Designing a minibinder against bacterial superoxide dismutase

Target, bacterial superoxide dismutase: MSSRTLSFHYGKHYKGYVDKANALIKNSPYEPIPLVEIIVKCYNSPSDELARNIFNNASQAWNHDFFWKCMKPNGGGKPSGKLAELINASFGSFEKFKEKFIEGGLTQFGSGWVWLAFDGKKLVITKSLNAASPWVMNMKPLLTCDVWEHAYYLDYQNRRIDFVKAFLEHLVNWDFVETQIPDNIKKIAK

Starting binder: QESREEKLEEEEERQDSMREAISLLIEALEKSGSDKELLKSFKGRLEALNSPEFEEFMEKYAEKYQ

Co-folded model of the target and the binder:
């Protein structure tokens, strides 16, 4: 089996990205490379049409799969343990983290994503357009929310705010987010 | 023409993902029972995203990309 054929098939809502990425990667120099490494290498090869096409589809597939892993029925609430400590150390409080995350989602122009990510020193809020993610910013993603602009068909800014707030309160799978903490961030402790 | 069709397919993937995320949120809000106006708002949003009018809007949006 090729080393990293995409296998994320969660029904219909991003299968197109997965199928296109797998077709483009097949029999290419990228085939034996792990998925995140493919995404970063292709992003850094902007003059190569194949790389651009792989990036757009593979990174969108990764982002959507990650988004769904960030959610669960009856999610929300507050993080605990180490994740809560890191959020407090990085933002001052969970409430301040929520304010910054909601603001990030609101201010992402066009279609994109808001992220909780590790920048090598602390947790940060960052934003990305279209297929981009913290991976191409040398950051480790922990949590994302899709802020696709057409979900707000009548373009009411309050409706995006309402979605991001409700996502944090009712959907986030904090246990999954905690598993995304890099091991070395434990040494930074507070 | 082909670029326009690729853009429309890309946007349809985003539509489907967001519709399901909103559906999951509606289920969570129904179970909690604590915010009836927000629930009504998201149910209306899901109906709008499933409407023929929204489909027409997306087709016109995609035409701008050729």
């Amino acid at each position: 089996m090729s080393s990293r054929t995409l296998s994320f098939h969660y029904g219909k809502h991003y299968k197109g990205y997965v199928d296109k990425a797998n077709a483009l990667i097949k029999n290419s120099p990228y085939e034996p490379i792990p998925l995140v490494e493919i995404i970063v290498k292709c992003y850094n090869s902007p003059s190569d049409e194949l790389a651009r096409n792989i990036f757009n589809n593979a990174s969108q597939a990764w982002n959507h799969d990650f988004f769904w892993k960030c959610m669960k029925p009856n999610g929300g609430g507050k993080p605990s343990g180490k994740l809560a400590e890191l959020i407090n150390a990085s933002f001052g409080s969970f409430e301040k983290f929520k304010e910054k995350f909601i603001e990030g989602g609101l201010t992402q122009f066009g279609s994109g994503w808001v992220w909780l990510a590790f920048d090598g020193k602390k947790l940060v809020i960052t934003k990305s357009l279209n297929a981009a993610s913290p991976w191409v910013m040398n950051m480790k993603p922990l949590l994302t929310c899709d802020v696709w602009e057409h979900a707000y068909y009548l373009d009411y800014q309050n409706r995006r705010i309402d979605f991001v707030k409700a996502f944090l309160e009712h959907l986030v799978n904090w246990d999954f987010v905690e598993t995304q903490i890099p091991d070395n961030i434990k040494k930074i402790a507070k | 023409q082909e670029s326009r069709e690729e853009k429309l397919e890309e946007e349809e993937e985003r539509q489907d993902s967001m519709r399901e995320a909103i559906s999951l949120l509606i289920e969570a809000l129904e179970k909690s029972g604590s915010d009836k106006e927000l629930l009504k708002s998201f149910k209306g949003r899901l109906e709008a995203l499933n409407s023929p009018e929204f489909e027409e809007f997306m087709e016109k949006y995609a035409e701008k990309y050729q």

Every structure and binding effect described here was predicted by computation, not measured.

1. The first design made two edits in the binder's first helix, E11Q and M18Q. Glu11 had hydrogen-bonded to the target's Trp148, and Met18 had rested against its Asp146, Trp148 and Phe163. With these edits, the prediction ran, the binder might well bind less avidly. No reliable placement on the target emerged. A polar amide may have suited the aromatic patch less than methionine did, though neither edit was tested alone.

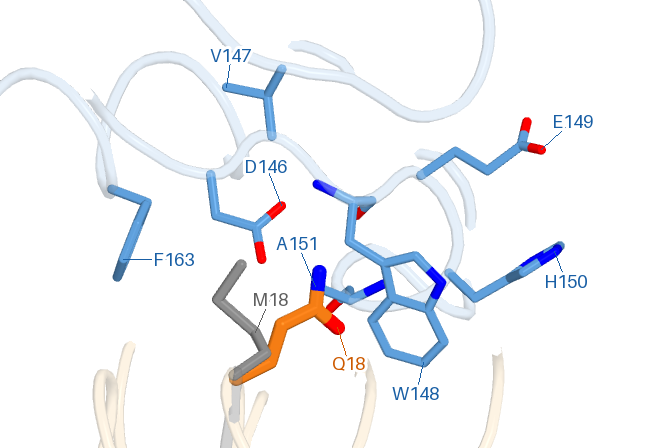
M18Q overlaid on the baseline pose, with the old side chain in gray, the new one in orange, and target residues including Asp146, Trp148 and Phe163 in blue. Here and below, any dashes link polar atoms that lie close in one sampled model; a bond that most other predictions lack is treated as absent in the text.

2. The starting sequence, still the baseline, next received E11D and E13P. Glu11 had bonded to the target's Trp148, while Glu13 had touched target residues Tyr14 and Tyr17 and hydrogen-bonded to the backbone of Tyr14 and Gly16. The predicted effect on the binder's hold: looser. The complex could not be modelled with confidence. Proline probably disturbed the helix, and aspartate may have been too short to reach the tryptophan.

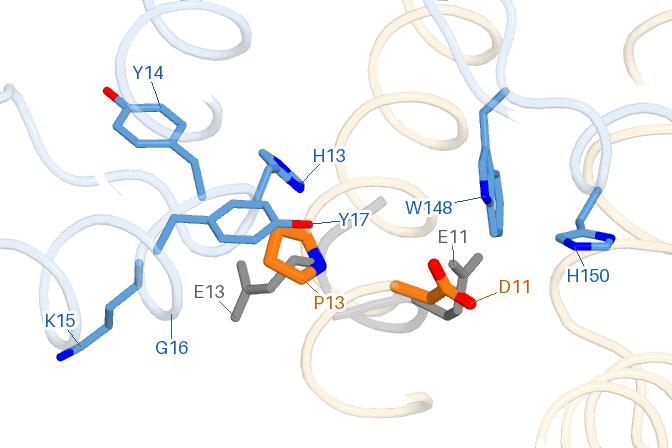
E13P and E11D beside the target's Tyr14, Gly16, Tyr17 and Trp148.

3. Q15R replaced a first-helix glutamine that had lain against the target's Trp148. Were the binder to take on this edit, the expected result would be better binding, and it became the baseline. Arg15 met the same tryptophan, while the binder's Glu10 no longer leaned on the target's Tyr17. Arginine's flat, positive end group often sits well on an aromatic ring, which could explain the gain.

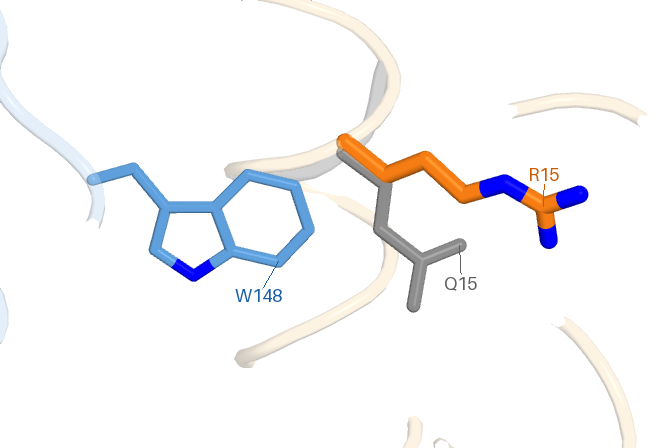
Q15R beside the target's Trp148.

4. E20F and A28Y put two aromatic rings on the first helix. Glu20 had touched the target's His13 and Trp68, and Ala28 its His170. With this pair, the binder was predicted to bind less avidly, and the baseline stood. Phe20 kept both neighbours and added the target's Tyr10, Tyr28 lay against its Pro73 instead of His170, and the binder's Arg14 picked up target residues Ser111 and Trp113. These added contacts did not explain the decline.

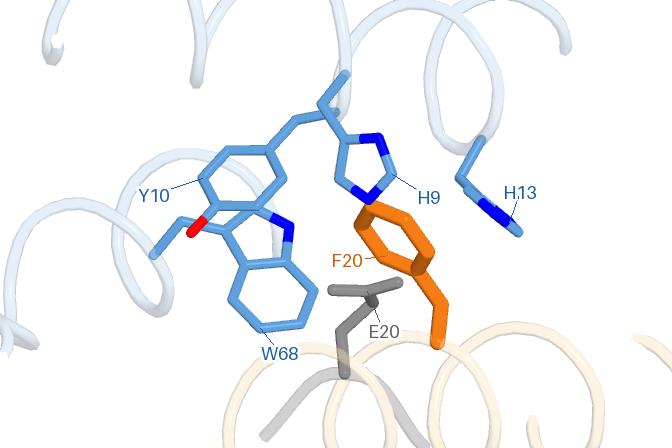
E20F among the target's His9, Tyr10, His13 and Trp68.

5. Next came R14W and K31A, both in the first helix. Arg14 had formed a salt bridge with the target's Asp146 and touched its Trp148, while Lys31 had only grazed its Asn74. The computed effect on the binder's hold: much looser. No dependable arrangement of the two proteins was found. A rigid, bulky tryptophan may not have fitted at position 14, although K31A could have contributed.

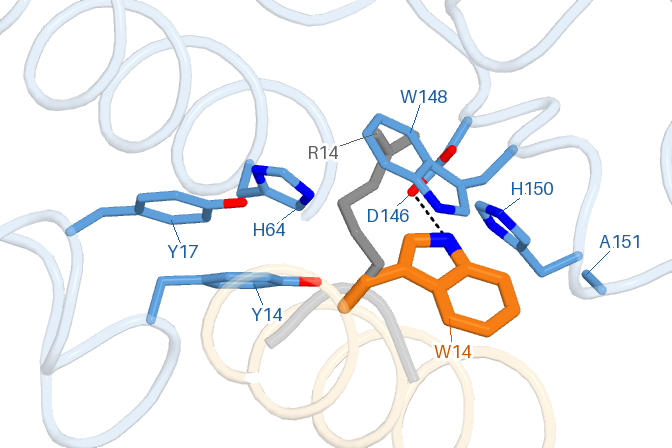
R14W among the target's Tyr17, His64, Asp146 and Trp148.

6. This design paired R15D in the first helix with F54I in the third. Both old residues had touched the target's Trp148, and Phe54 had also met its His150 and Tyr153. Were the binder to adopt both, the predicted result would be a large loss of binding. Its position on the target became uncertain. Both edits put smaller side chains beside the same tryptophan, plausibly removing the broad surfaces that had covered it.

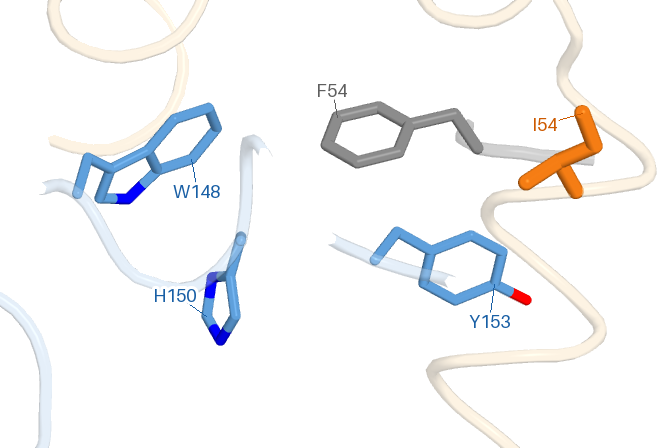
F54I overlaid on the baseline pose, near the target's Trp148, His150 and Tyr153.

7. S17K and A28I enlarged two small first-helix residues. Ser17 had lightly brushed the target's His13, His64, Phe67 and Asp146, and Ala28 had sat against its His170. With these edits, the modelling suggested, the binder might well bind far less avidly. It yielded no trustworthy contacts. Lysine may have been too long for the space around position 17, and a branched isoleucine may have crowded position 28.

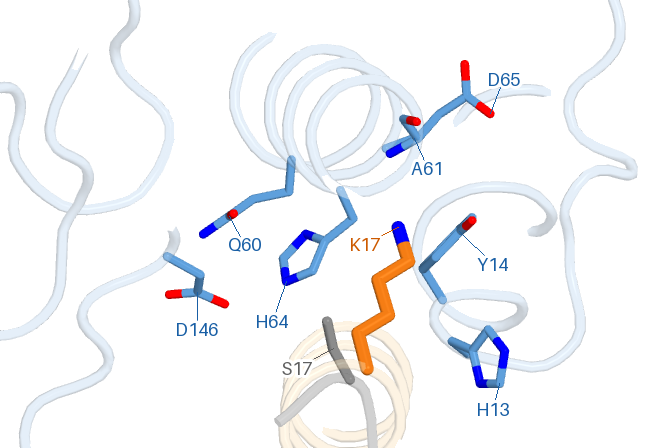
S17K overlaid on the baseline pose, near the target's His13, His64 and Asp146.

8. E13D and R14K kept both charges while shortening the side chains. The binder's Glu13 had contacted the target's Tyr14, Tyr17 and Gly16 backbone, and Arg14 the target's Asp146 and Trp148. The predicted effect on the hold: far looser. The binder found no well-defined seat. Preserving charge was not enough, so reach and hydrogen-bonding geometry probably mattered at one or both positions.

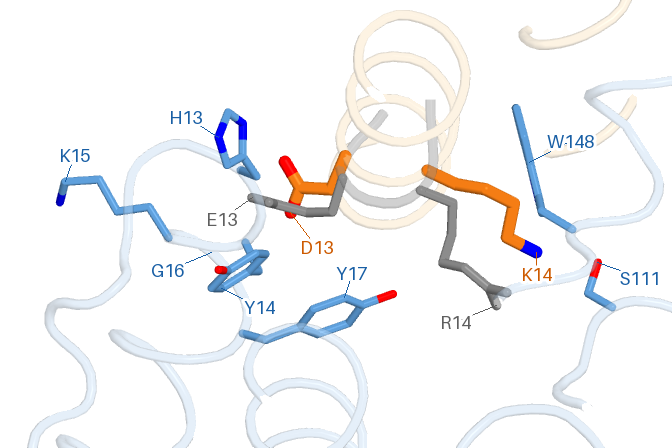
R14K and E13D overlaid on the baseline pose, near the target's Tyr14, Gly16, Tyr17 and Trp148.

9. R14E reversed a charge, and A28S added a hydroxyl. Arg14 had paired with the target's Asp146 and leaned on its Trp148, while Ala28 had touched its His170. Were the binder to take these on, the computed result would be a large improvement in binding, and both were carried forward. Glu14 stayed against Trp148 and hydrogen-bonded to the target's Tyr17 and His64, while Ser28 bonded to the backbone of its Asn74. The new bonds apparently outweighed placing a negative charge near Asp146, but the credit could not be divided between the edits.

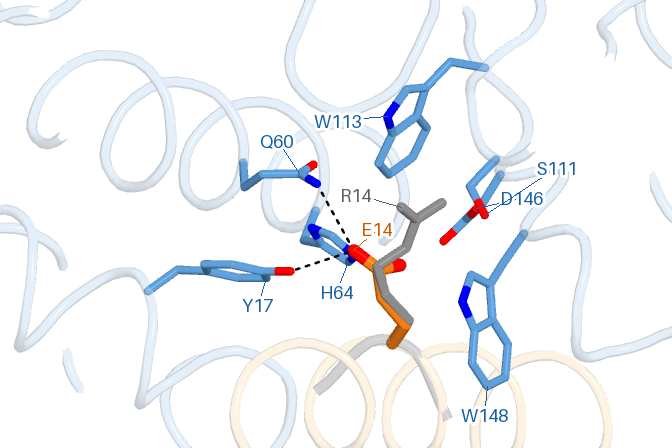
R14E among the target's Tyr17, His64, Asp146 and Trp148.

10. E11R reversed another first-helix charge. In the new baseline, Glu11 had lain against the target's Trp148 and hydrogen-bonded to both it and His150. With this edit, the binder was expected to bind far less avidly. No convincing complex formed in the model. Here a single edit was responsible, likely because arginine's side chain could not accept the hydrogen bonds that glutamate had.

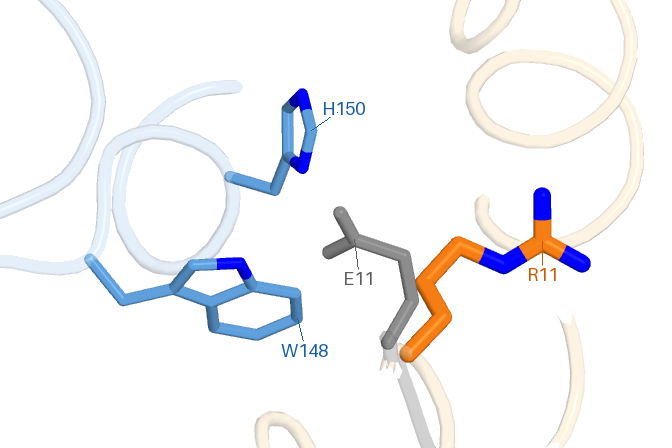
E11R overlaid on the baseline pose, near the target's Trp148 and His150.

11. E9R and E10D altered neighbours early in the first helix. Glu9 had made a salt bridge with the target's Lys20, while Glu10 had only skimmed its Tyr17 and Asn56. The modelled effect on the binder's hold: much looser. The new contacts could not be established. Arginine facing lysine presumably turned attraction into repulsion, though the shorter Asp10 may also have played a part.

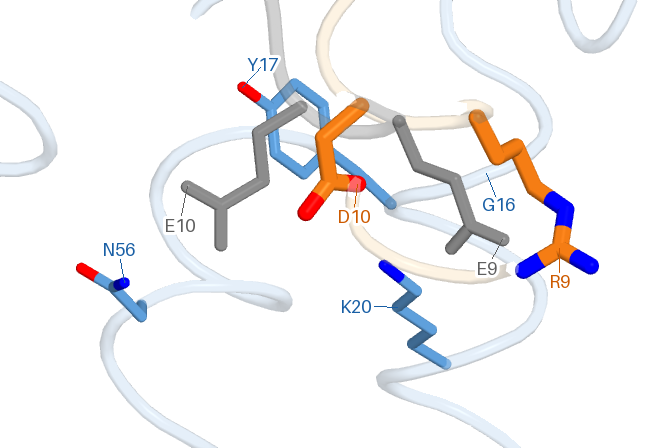
E10D and E9R overlaid on the baseline pose, near the target's Tyr17, Lys20 and Asn56.

12. E13G and E14S trimmed two binder glutamates. Glu13 had engaged the target's Tyr14, Gly16 and Tyr17, and Glu14 its Tyr17, His64 and Trp148. Were the binder to accept both edits, a severe loss of binding would be predicted. Its placement was left unresolved. Such short residues probably could not reach the old partners, and glycine may also have destabilized the helix.

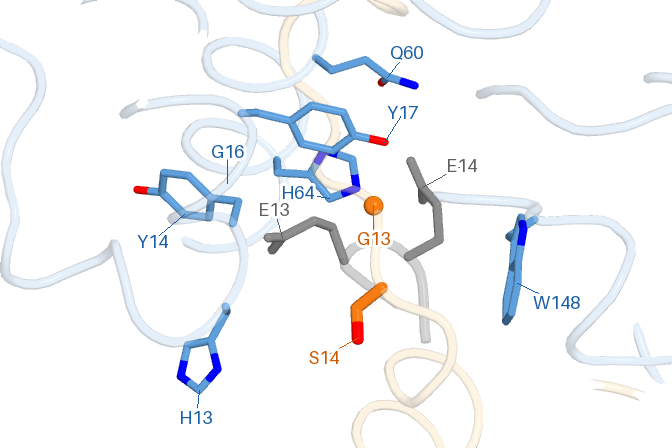
E14S and E13G overlaid on the baseline pose, near the target's Tyr14, Tyr17, His64 and Trp148.

13. D16N in the first helix came with S41A in the second. Asp16 had made only glancing contact with the target's His13, as had Ser41 with its Arg159. With these edits, by the prediction, the binder might well bind much less avidly. No credible bound structure resulted, and such faint original contacts did not account for so large an effect.

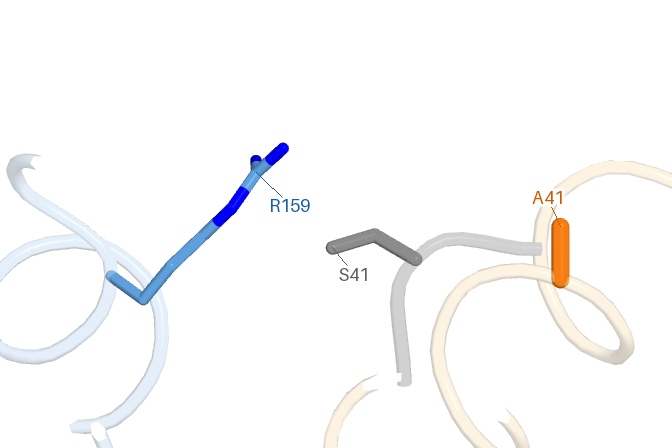
S41A overlaid on the baseline pose, near the target's Arg159.

14. S41K was combined with M58L in the third helix. Ser41 had just reached the target's Arg159, and Met58 had rested on its Trp148. The predicted effect on the binder's hold: tighter, making this the baseline. Lys41 formed a salt bridge with the target's Asp162 and, through its own backbone, a hydrogen bond to the target's Asn158. Leu58 kept the tryptophan contact. The added charge pair was a plausible reason, although leucine's share remained unknown.

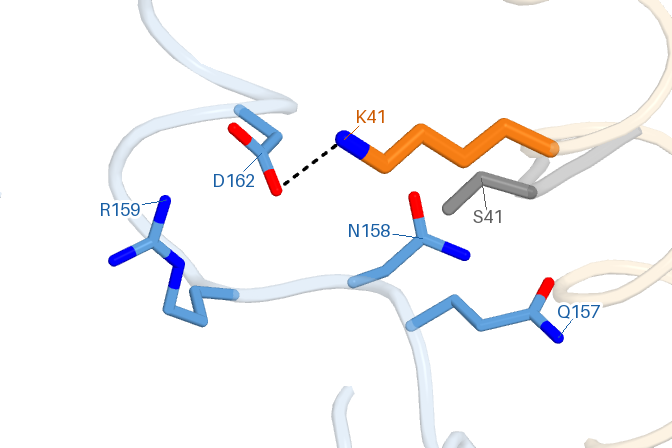
S41K among the target's Gln157, Asn158, Arg159 and Asp162.

15. S3T and Y61E lay near opposite ends of the binder. Ser3, in a loop, had no lasting contact with the target, while Tyr61, in the third helix, had touched the target's His150. Were the binder to take on both, the expected result would be essentially no change in binding, so the baseline stayed. Thr3 likewise found no steady partner, and Glu61 still met His150, suggesting that this contact did not require an aromatic ring.

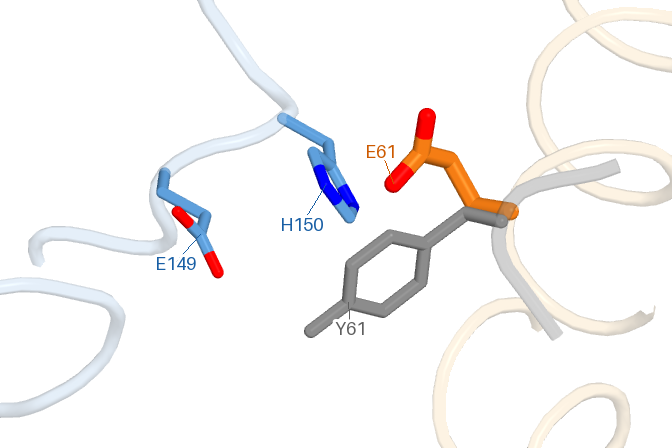
Y61E beside the target's Glu149 and His150.

16. E20R in the first helix accompanied R45K in the second. Glu20 had touched the target's His13 and Trp68. Arg45 had contacted the target's Tyr152 and Asn158, formed a salt bridge with Asp155 and bonded to the Arg159 backbone. With these edits, the binder was predicted to bind much as before, and neither was kept. Arg20 retained both neighbours and hydrogen-bonded to His13, while Lys45 kept only Asn158 and bonded to the target's Ala151 backbone. The binder's Glu13, Asp16 and Ser17 gained hydrogen bonds, and its Met18 lost contact with the target's Asp146. Gains and losses may have cancelled.

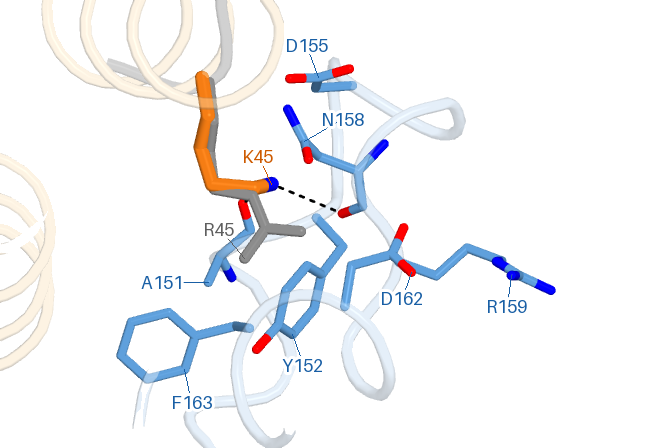
R45K among the target's Ala151, Tyr152, Asp155, Asn158 and Arg159.

The best overall was design 14, which carried R14E, Q15R, A28S, S41K and M58L. Its interface was modelled with confidence, and it was predicted to bind far better than the start.

Final binder: QESREEKLEEEEEERDSMREAISLLIESLEKSGSDKELLKKFKGRLEALNSPEFEEFLEKYAEKYQ

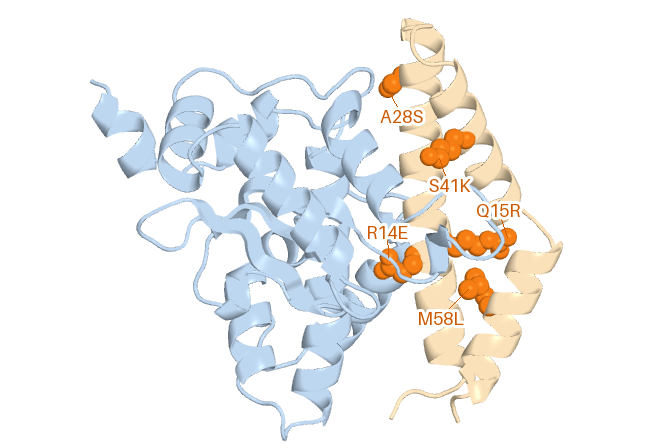
The whole final complex, with the target in pale blue, the binder in pale orange, and side chains that differ from the start as orange spheres.

What did this target want from a binder? The predictions favored glutamates along the first helix: Glu9 facing the target's Lys20, Glu11 its Trp148 and His150, Glu13 its Gly16 and Tyr17, and Glu14 its His64. They also favored surrounding Trp148 with the binder's Arg15, Phe54 and Leu58. Only the preferences for Glu11 and Arg15 rested on single edits.

In the best model, the binder's hydrophobic Met18, Ala21, Ile22 and Phe42 covered the target's Phe163, with Leu24 and Leu25 against its Leu171. Around that patch, the favored design placed a small hydrogen-bonding residue at binder position 28, toward the target's Asn74, and a positive one at 41, toward its Asp162. Binder positions 20, 45 and 61 tolerated some charged replacements.

The predictions argued against shortening those glutamates or reversing their charge. On the less certain evidence of paired edits, they also disfavored proline or glycine at binder position 13, tryptophan at 14, bulky residues at 17 or 28, a polar residue at 18, and smaller side chains at 15 and 54.